The target is a universal stress protein from Chlamydiota, possibly a single domain of it: MYQTILVALDLVKTETCPVLKKARELQKLTGGKIHLIHVVEQFYTYDTPPYPFDLNEIQDQVIEAAEEKLGKVAEEFNVPESRRYVPVGSAKERILEAAQEIKADLIVVGSHSRQGISYLILGSTANGVLHGATCDVLAVRAQ

The starting design is a 91-residue minibinder: GKSDKEFLESLSPDALEELREIVREFEENPDIDSEELKKKMKEFVEKVKESNGGKDPNFKIMAIFFNGSDPDSIVLLIQVFLKRIRKALNQ

All structures and binding effects described here are predicted by computation, and none is measured in a laboratory.

What do F7I and F65D do to the starting design, our first template? Binder Phe7 rests on target Pro52 and Phe53, and binder Phe65 on target Phe43. The modelled interaction gets much weaker, and no reliable pose emerges. Losing both rings and putting a charge beside Phe43 probably disrupts hydrophobic packing.

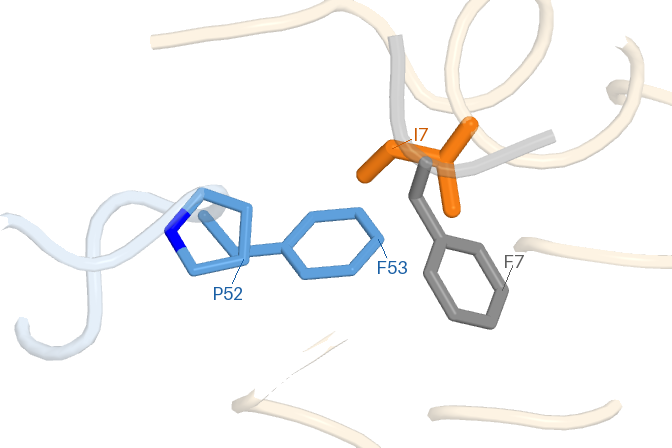
F7I is shown with target Pro52 and Phe53, with the old side chain gray, the new orange and target residues blue. The close-ups each come from a single predicted structure, whose polar contacts are dashed; a bond that most other predictions lack is treated as absent in the text.

How about D33L with L76H? Binder Asp33 has no lasting target contact, while Leu76 lies against target Val62, Ala66 and Lys69. This mutant's predicted interaction is far weaker, with no convincing placement. A polar ring may suit that largely aliphatic site poorly.

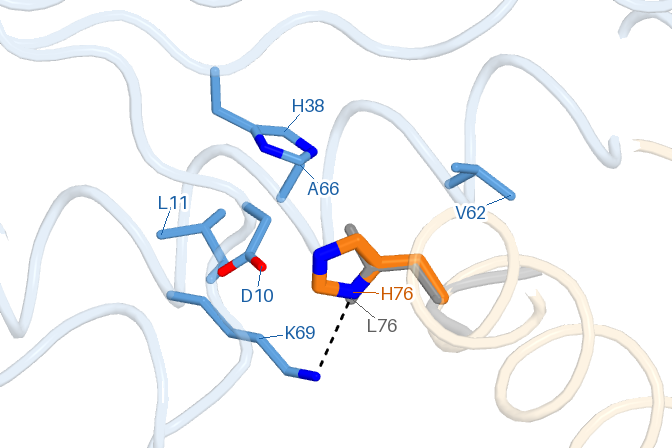
L76H is shown among target Leu11, His38, Val62, Ala66 and Lys69.

What follows from D70N and Q79W? Binder Asp70 hydrogen-bonds to target Thr125 but sits near the like-charged Glu41, and binder Gln79 hydrogen-bonds to target Lys69. The modelled interaction weakens. Asn70 only grazes target Ser124, Trp79 leans on Lys69, and binder Leu77 leaves target Val62. The lost bonds may outweigh any relief from repulsion.

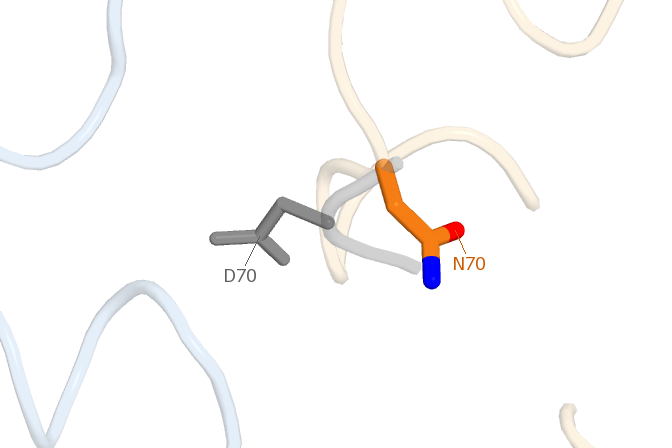
D70N is shown with the old binder laid onto the new pose and no target residue near enough to draw.

Suppose we make D72N and L76F? Binder Asp72 presses against target Asp10, another acid, and Leu76 occupies the site beside target Val62. The computed interaction gets far weaker, leaving the pose uncertain. Histidine and phenylalanine both accompany steep losses, so position 76 may lack room for a ring, though neither is tested alone.

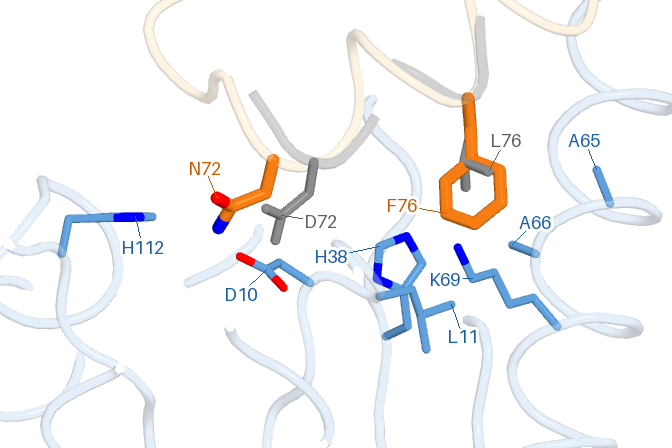
L76F and D72N are shown near target Asp10, Leu11, His38, Ala66 and Lys69.

What about D70G with R84Q? Binder Asp70 bonds to target Thr125, while binder Arg84 forms a salt bridge with target Glu57, lies along Ile58 and hydrogen-bonds to Gln61. A much weaker modelled interaction results, without a dependable pose. Glycine has no side chain to bond with and glutamine cannot form a salt bridge, so either could be responsible.

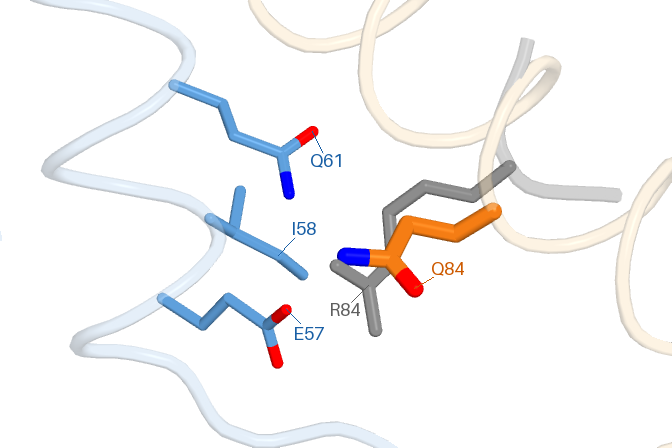
R84Q is shown with target Glu57, Ile58 and Gln61.

Where do S3A and D72P take us? Binder Ser3 hydrogen-bonds to the backbone of target Pro52, and Asp72 faces target Asp10. The modelled interaction stays about the same. Ala3 just brushes target Pro52 and Phe53, Pro72 settles on target Ala91, and binder Leu76 trades target Val62 for His38. Removing a repulsion may offset losing a bond.

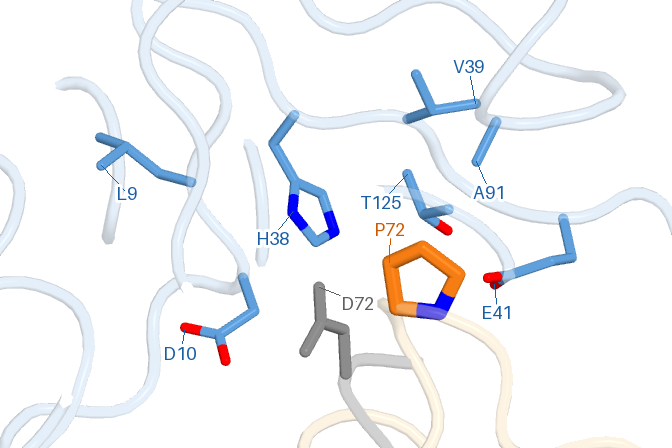
D72P is shown near target Asp10, His38 and Ala91.

And if D72P comes with I64H? Binder Asp72 still adjoins target Asp10, while Ile64 only skims target Tyr44. The modelled interaction gets stronger, and this mutant becomes the template. The pose shifts, Pro72 meets target Ala91, and binder Leu76 again swaps target Val62 for His38. His64 makes no lasting contact. Proline plausibly removes repulsion and stiffens the loop, but the credit belongs to the pair.

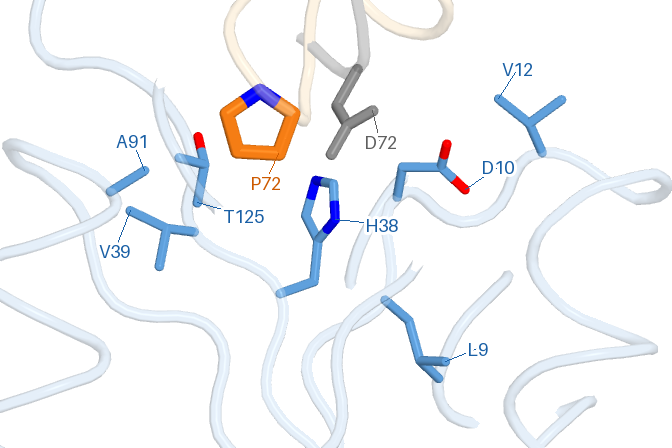
D72P is shown with target Asp10, Val12, Ala91 and Thr125.

How does this template respond to S3D and F7M? Binder Ser3 touches target Pro52 and bonds to its backbone, and Phe7 rests on target Phe53. The predicted interaction becomes much weaker. Asp3 lies against Pro52 and Phe53 without the bond, Met7 finds no stable partner, and binder Ser69 loses a backbone bond to target Ser124. Despite new packing elsewhere, this nonpolar patch seems ill served by gaining a charge and losing a ring.

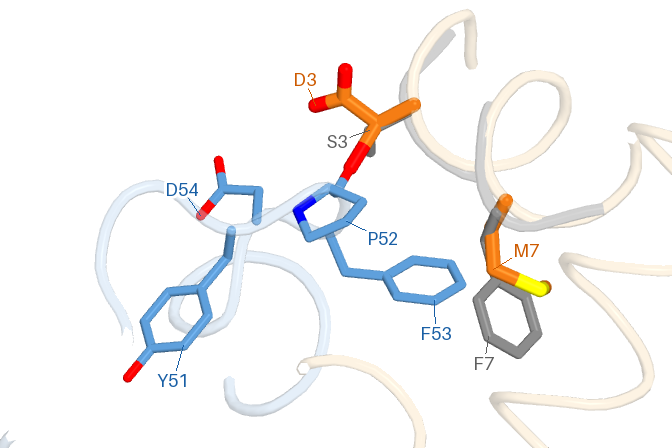
S3D and F7M are shown beside target Tyr51, Pro52, Phe53 and Asp54.

What happens with P72A and S73T? Binder Pro72 sits on target Ala91, and Ser73 bonds to the backbone of target Glu41. The modelled interaction weakens sharply. Ala72 lies on target Asp10, Thr73 makes only glancing contacts, and binder Ser69, Pro71 and Leu77 each lose a partner. Removing proline's constraint while adding a branched neighbour may distort the loop.

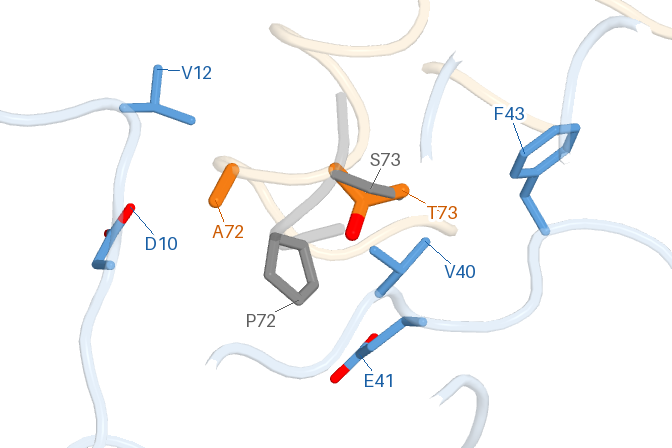
P72A and S73T are shown near target Asp10, Val40 and Glu41, with the old binder laid onto the new pose.

What of S3M with L77W? Binder Ser3 bonds to the backbone of target Pro52, while Leu77 nestles against target Phe43 and Val62. Here the computed interaction is weaker. Met3 reaches target Phe53 and Asp54, and Trp77 keeps leucine's partners while adding target Ile58. That extra packing may not repay the lost bond or the added bulk.

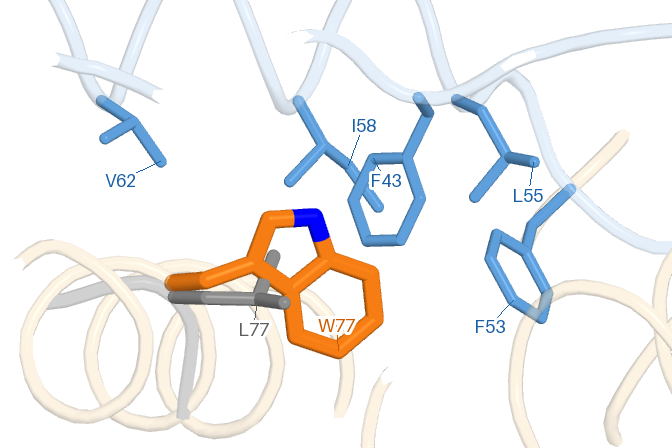
L77W is shown among target Phe43, Ile58 and Val62.

How do P71F and L76I fare? Binder Pro71 touches target Glu41, and Leu76 contacts target His38, Ala66 and Lys69. The modelled interaction strengthens, making this mutant the template. Phe71 stays on Glu41, while Ile76 reaches target Leu11 and Val62 as well as Ala66 and Lys69. Binder Asp70 gains hydrogen bonds to target Ser124, although binder Ser69 and Gln79 lose their bonds. Isoleucine's shape may fit this site better, but Phe71 could contribute too.

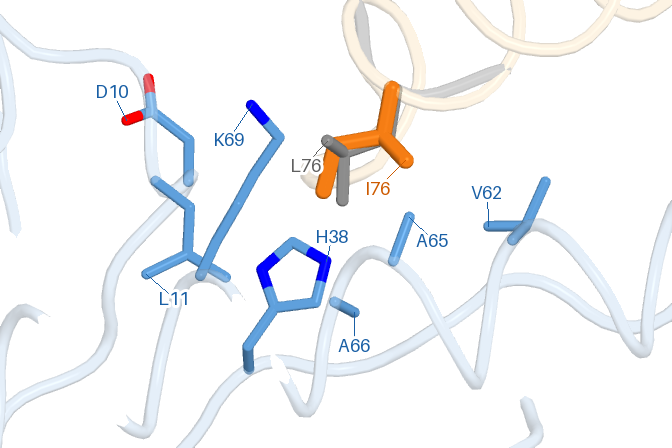
L76I is shown among target Leu11, Val62, Ala66 and Lys69.

What do D70S and S73T bring? Binder Asp70 now touches target Gly123 and bonds to Ser124, while Ser73 lightly contacts the target from His38 to Glu41, and Val62. The result is a far weaker predicted interaction. Both new residues bond to target Glu41, but the pose shifts, and binder Asn58 and Ile61 leave target Pro52 and Leu55. The new bonds apparently cannot compensate.

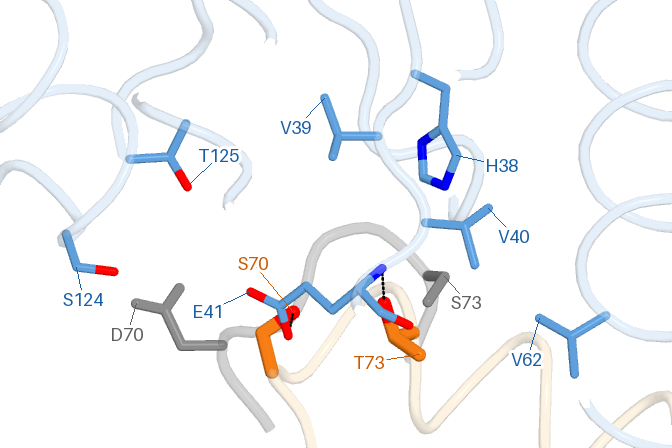
S73T and D70S are shown near target Val40, Glu41, Ser124 and Thr125.

What should we expect from E9A and I85M? Neither binder Glu9 nor Ile85 consistently touches the target. The modelled interaction is essentially unchanged, so the template stays. Ala9 remains out of contact, and Met85 reaches target Phe53, a contact that may be too peripheral to matter.

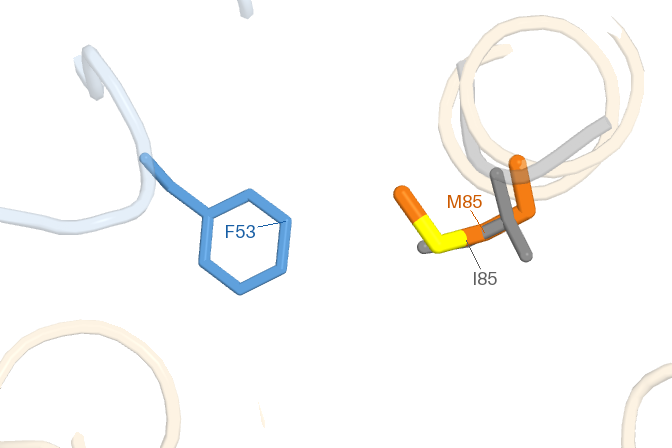
I85M is shown with target Phe53.

And S69Y together with S73T? Binder Ser69 has no steady partner now, and Ser73 lightly touches the target around Glu41. The computed interaction gets weaker. Both new residues pack against target Glu41 and Phe43 and bond to target backbone, yet the pose shifts. Binder Asp70 approaches the like-charged Glu41, and binder Asn58 and Ile61 lose their packing. Every Thr73 mutant loses ground, hinting that this position needs a smaller side chain.

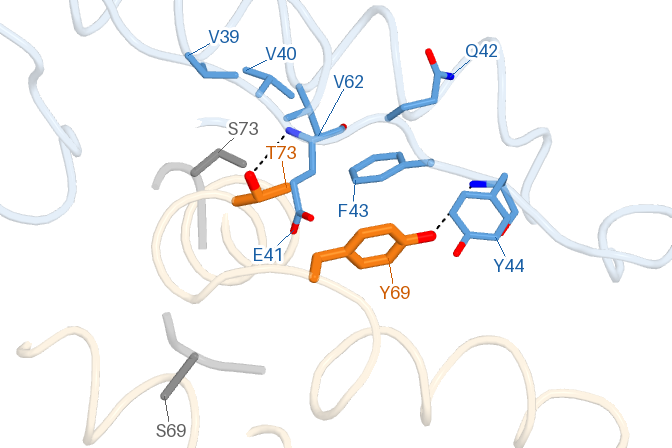
S73T and S69Y are shown beside target Glu41, Phe43 and Tyr44.

What comes of P57F and F71Y? Binder Pro57 rests on target Tyr51, and Phe71 on target Glu41. This pair weakens the modelled interaction. Both new rings keep those same partners, so the contacts do not explain the loss.

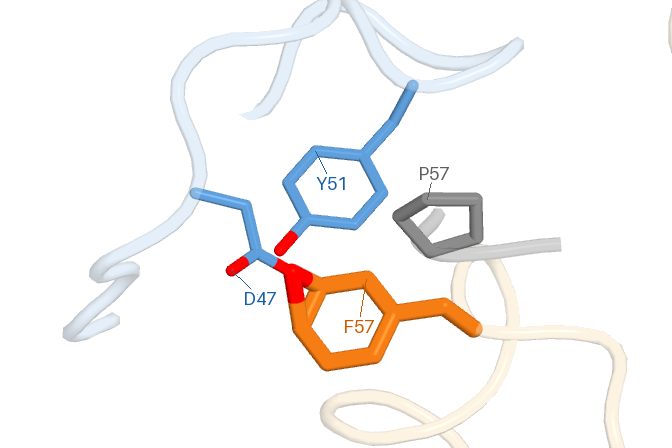
P57F is shown with target Asp47 and Tyr51.

How about D4P and F65Y? Binder Asp4 has no regular target contact, and Phe65 lies on target Phe43. The predicted interaction turns out weaker. Pro4 grazes target Pro52, while Tyr65 keeps Phe43, touches target Glu41 and bonds to the backbone of Gln42 and Tyr44. Burying a hydroxyl may cost more than those bonds return, or proline may disturb the first helix.

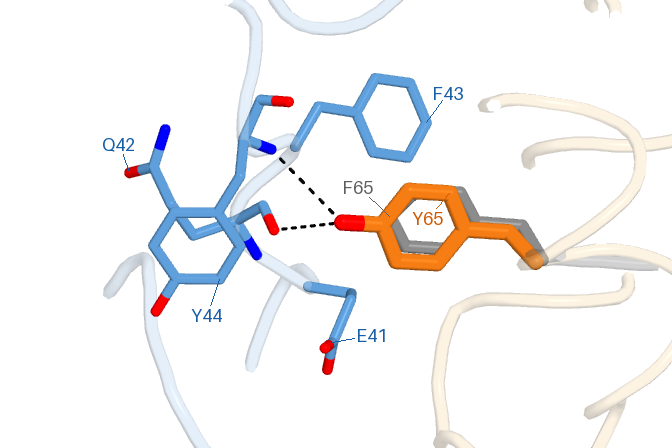
F65Y is shown with target Glu41, Gln42, Phe43 and Tyr44.

What happens with E35P and F71Y? Binder Glu35 sits near the like-charged target Glu15, and Phe71 lies against target Glu41. The modelled interaction gets much weaker. Pro35 has no lasting contact, and Tyr71 adds a bond to the backbone of Glu41. Proline may unsettle its helix, though both Tyr71 mutants lose ground, which also casts suspicion on the hydroxyl.

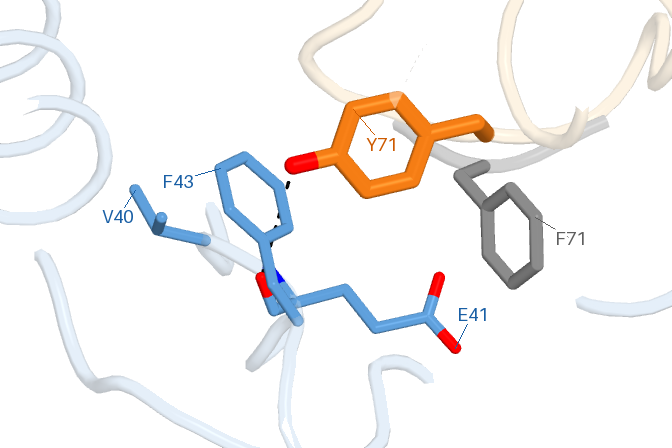
F71Y is shown with target Val40, Glu41 and Phe43.

The best design overall carries I64H, P71F, D72P and L76I. Its modelled interaction is much stronger than the starting design's, and its interface is confidently predicted: GKSDKEFLESLSPDALEELREIVREFEENPDIDSEELKKKMKEFVEKVKESNGGKDPNFKIMAHFFNGSDFPSIVILIQVFLKRIRKALNQ

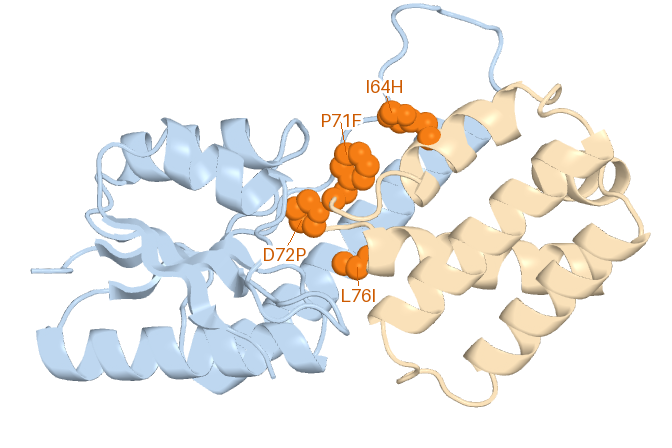
The final complex is shown with the target pale blue, the binder pale orange and the changed side chains as orange spheres.

So what does this target want? The predictions favor a hydrophobic core, with binder Ile76 against target Leu11, Val62, Ala66 and Lys69, and binder Phe65 and Leu77 against target Phe43. Binder Val75 and Val80 extend it over target Val12 and Val62, while binder Pro57, Asn58 and Ile61 cover target Tyr51, Pro52 and Leu55. They also favor a positive Arg84 facing target Glu57. In the binder's loop, they favor Asp70 bonding to target Ser124, Phe71 on target Glu41, an uncharged Pro72 on target Ala91, and a small Ser73.

Because every change comes paired, the cautions are tentative. The predictions argue against rings at binder position 76, tryptophan at 77, threonine at 73, tyrosine at 65 or 71, and replacing Phe7 or Asp70. Added contacts often accompany a weaker modelled interaction, so they are best weighed against whatever the rest of the interface gives up.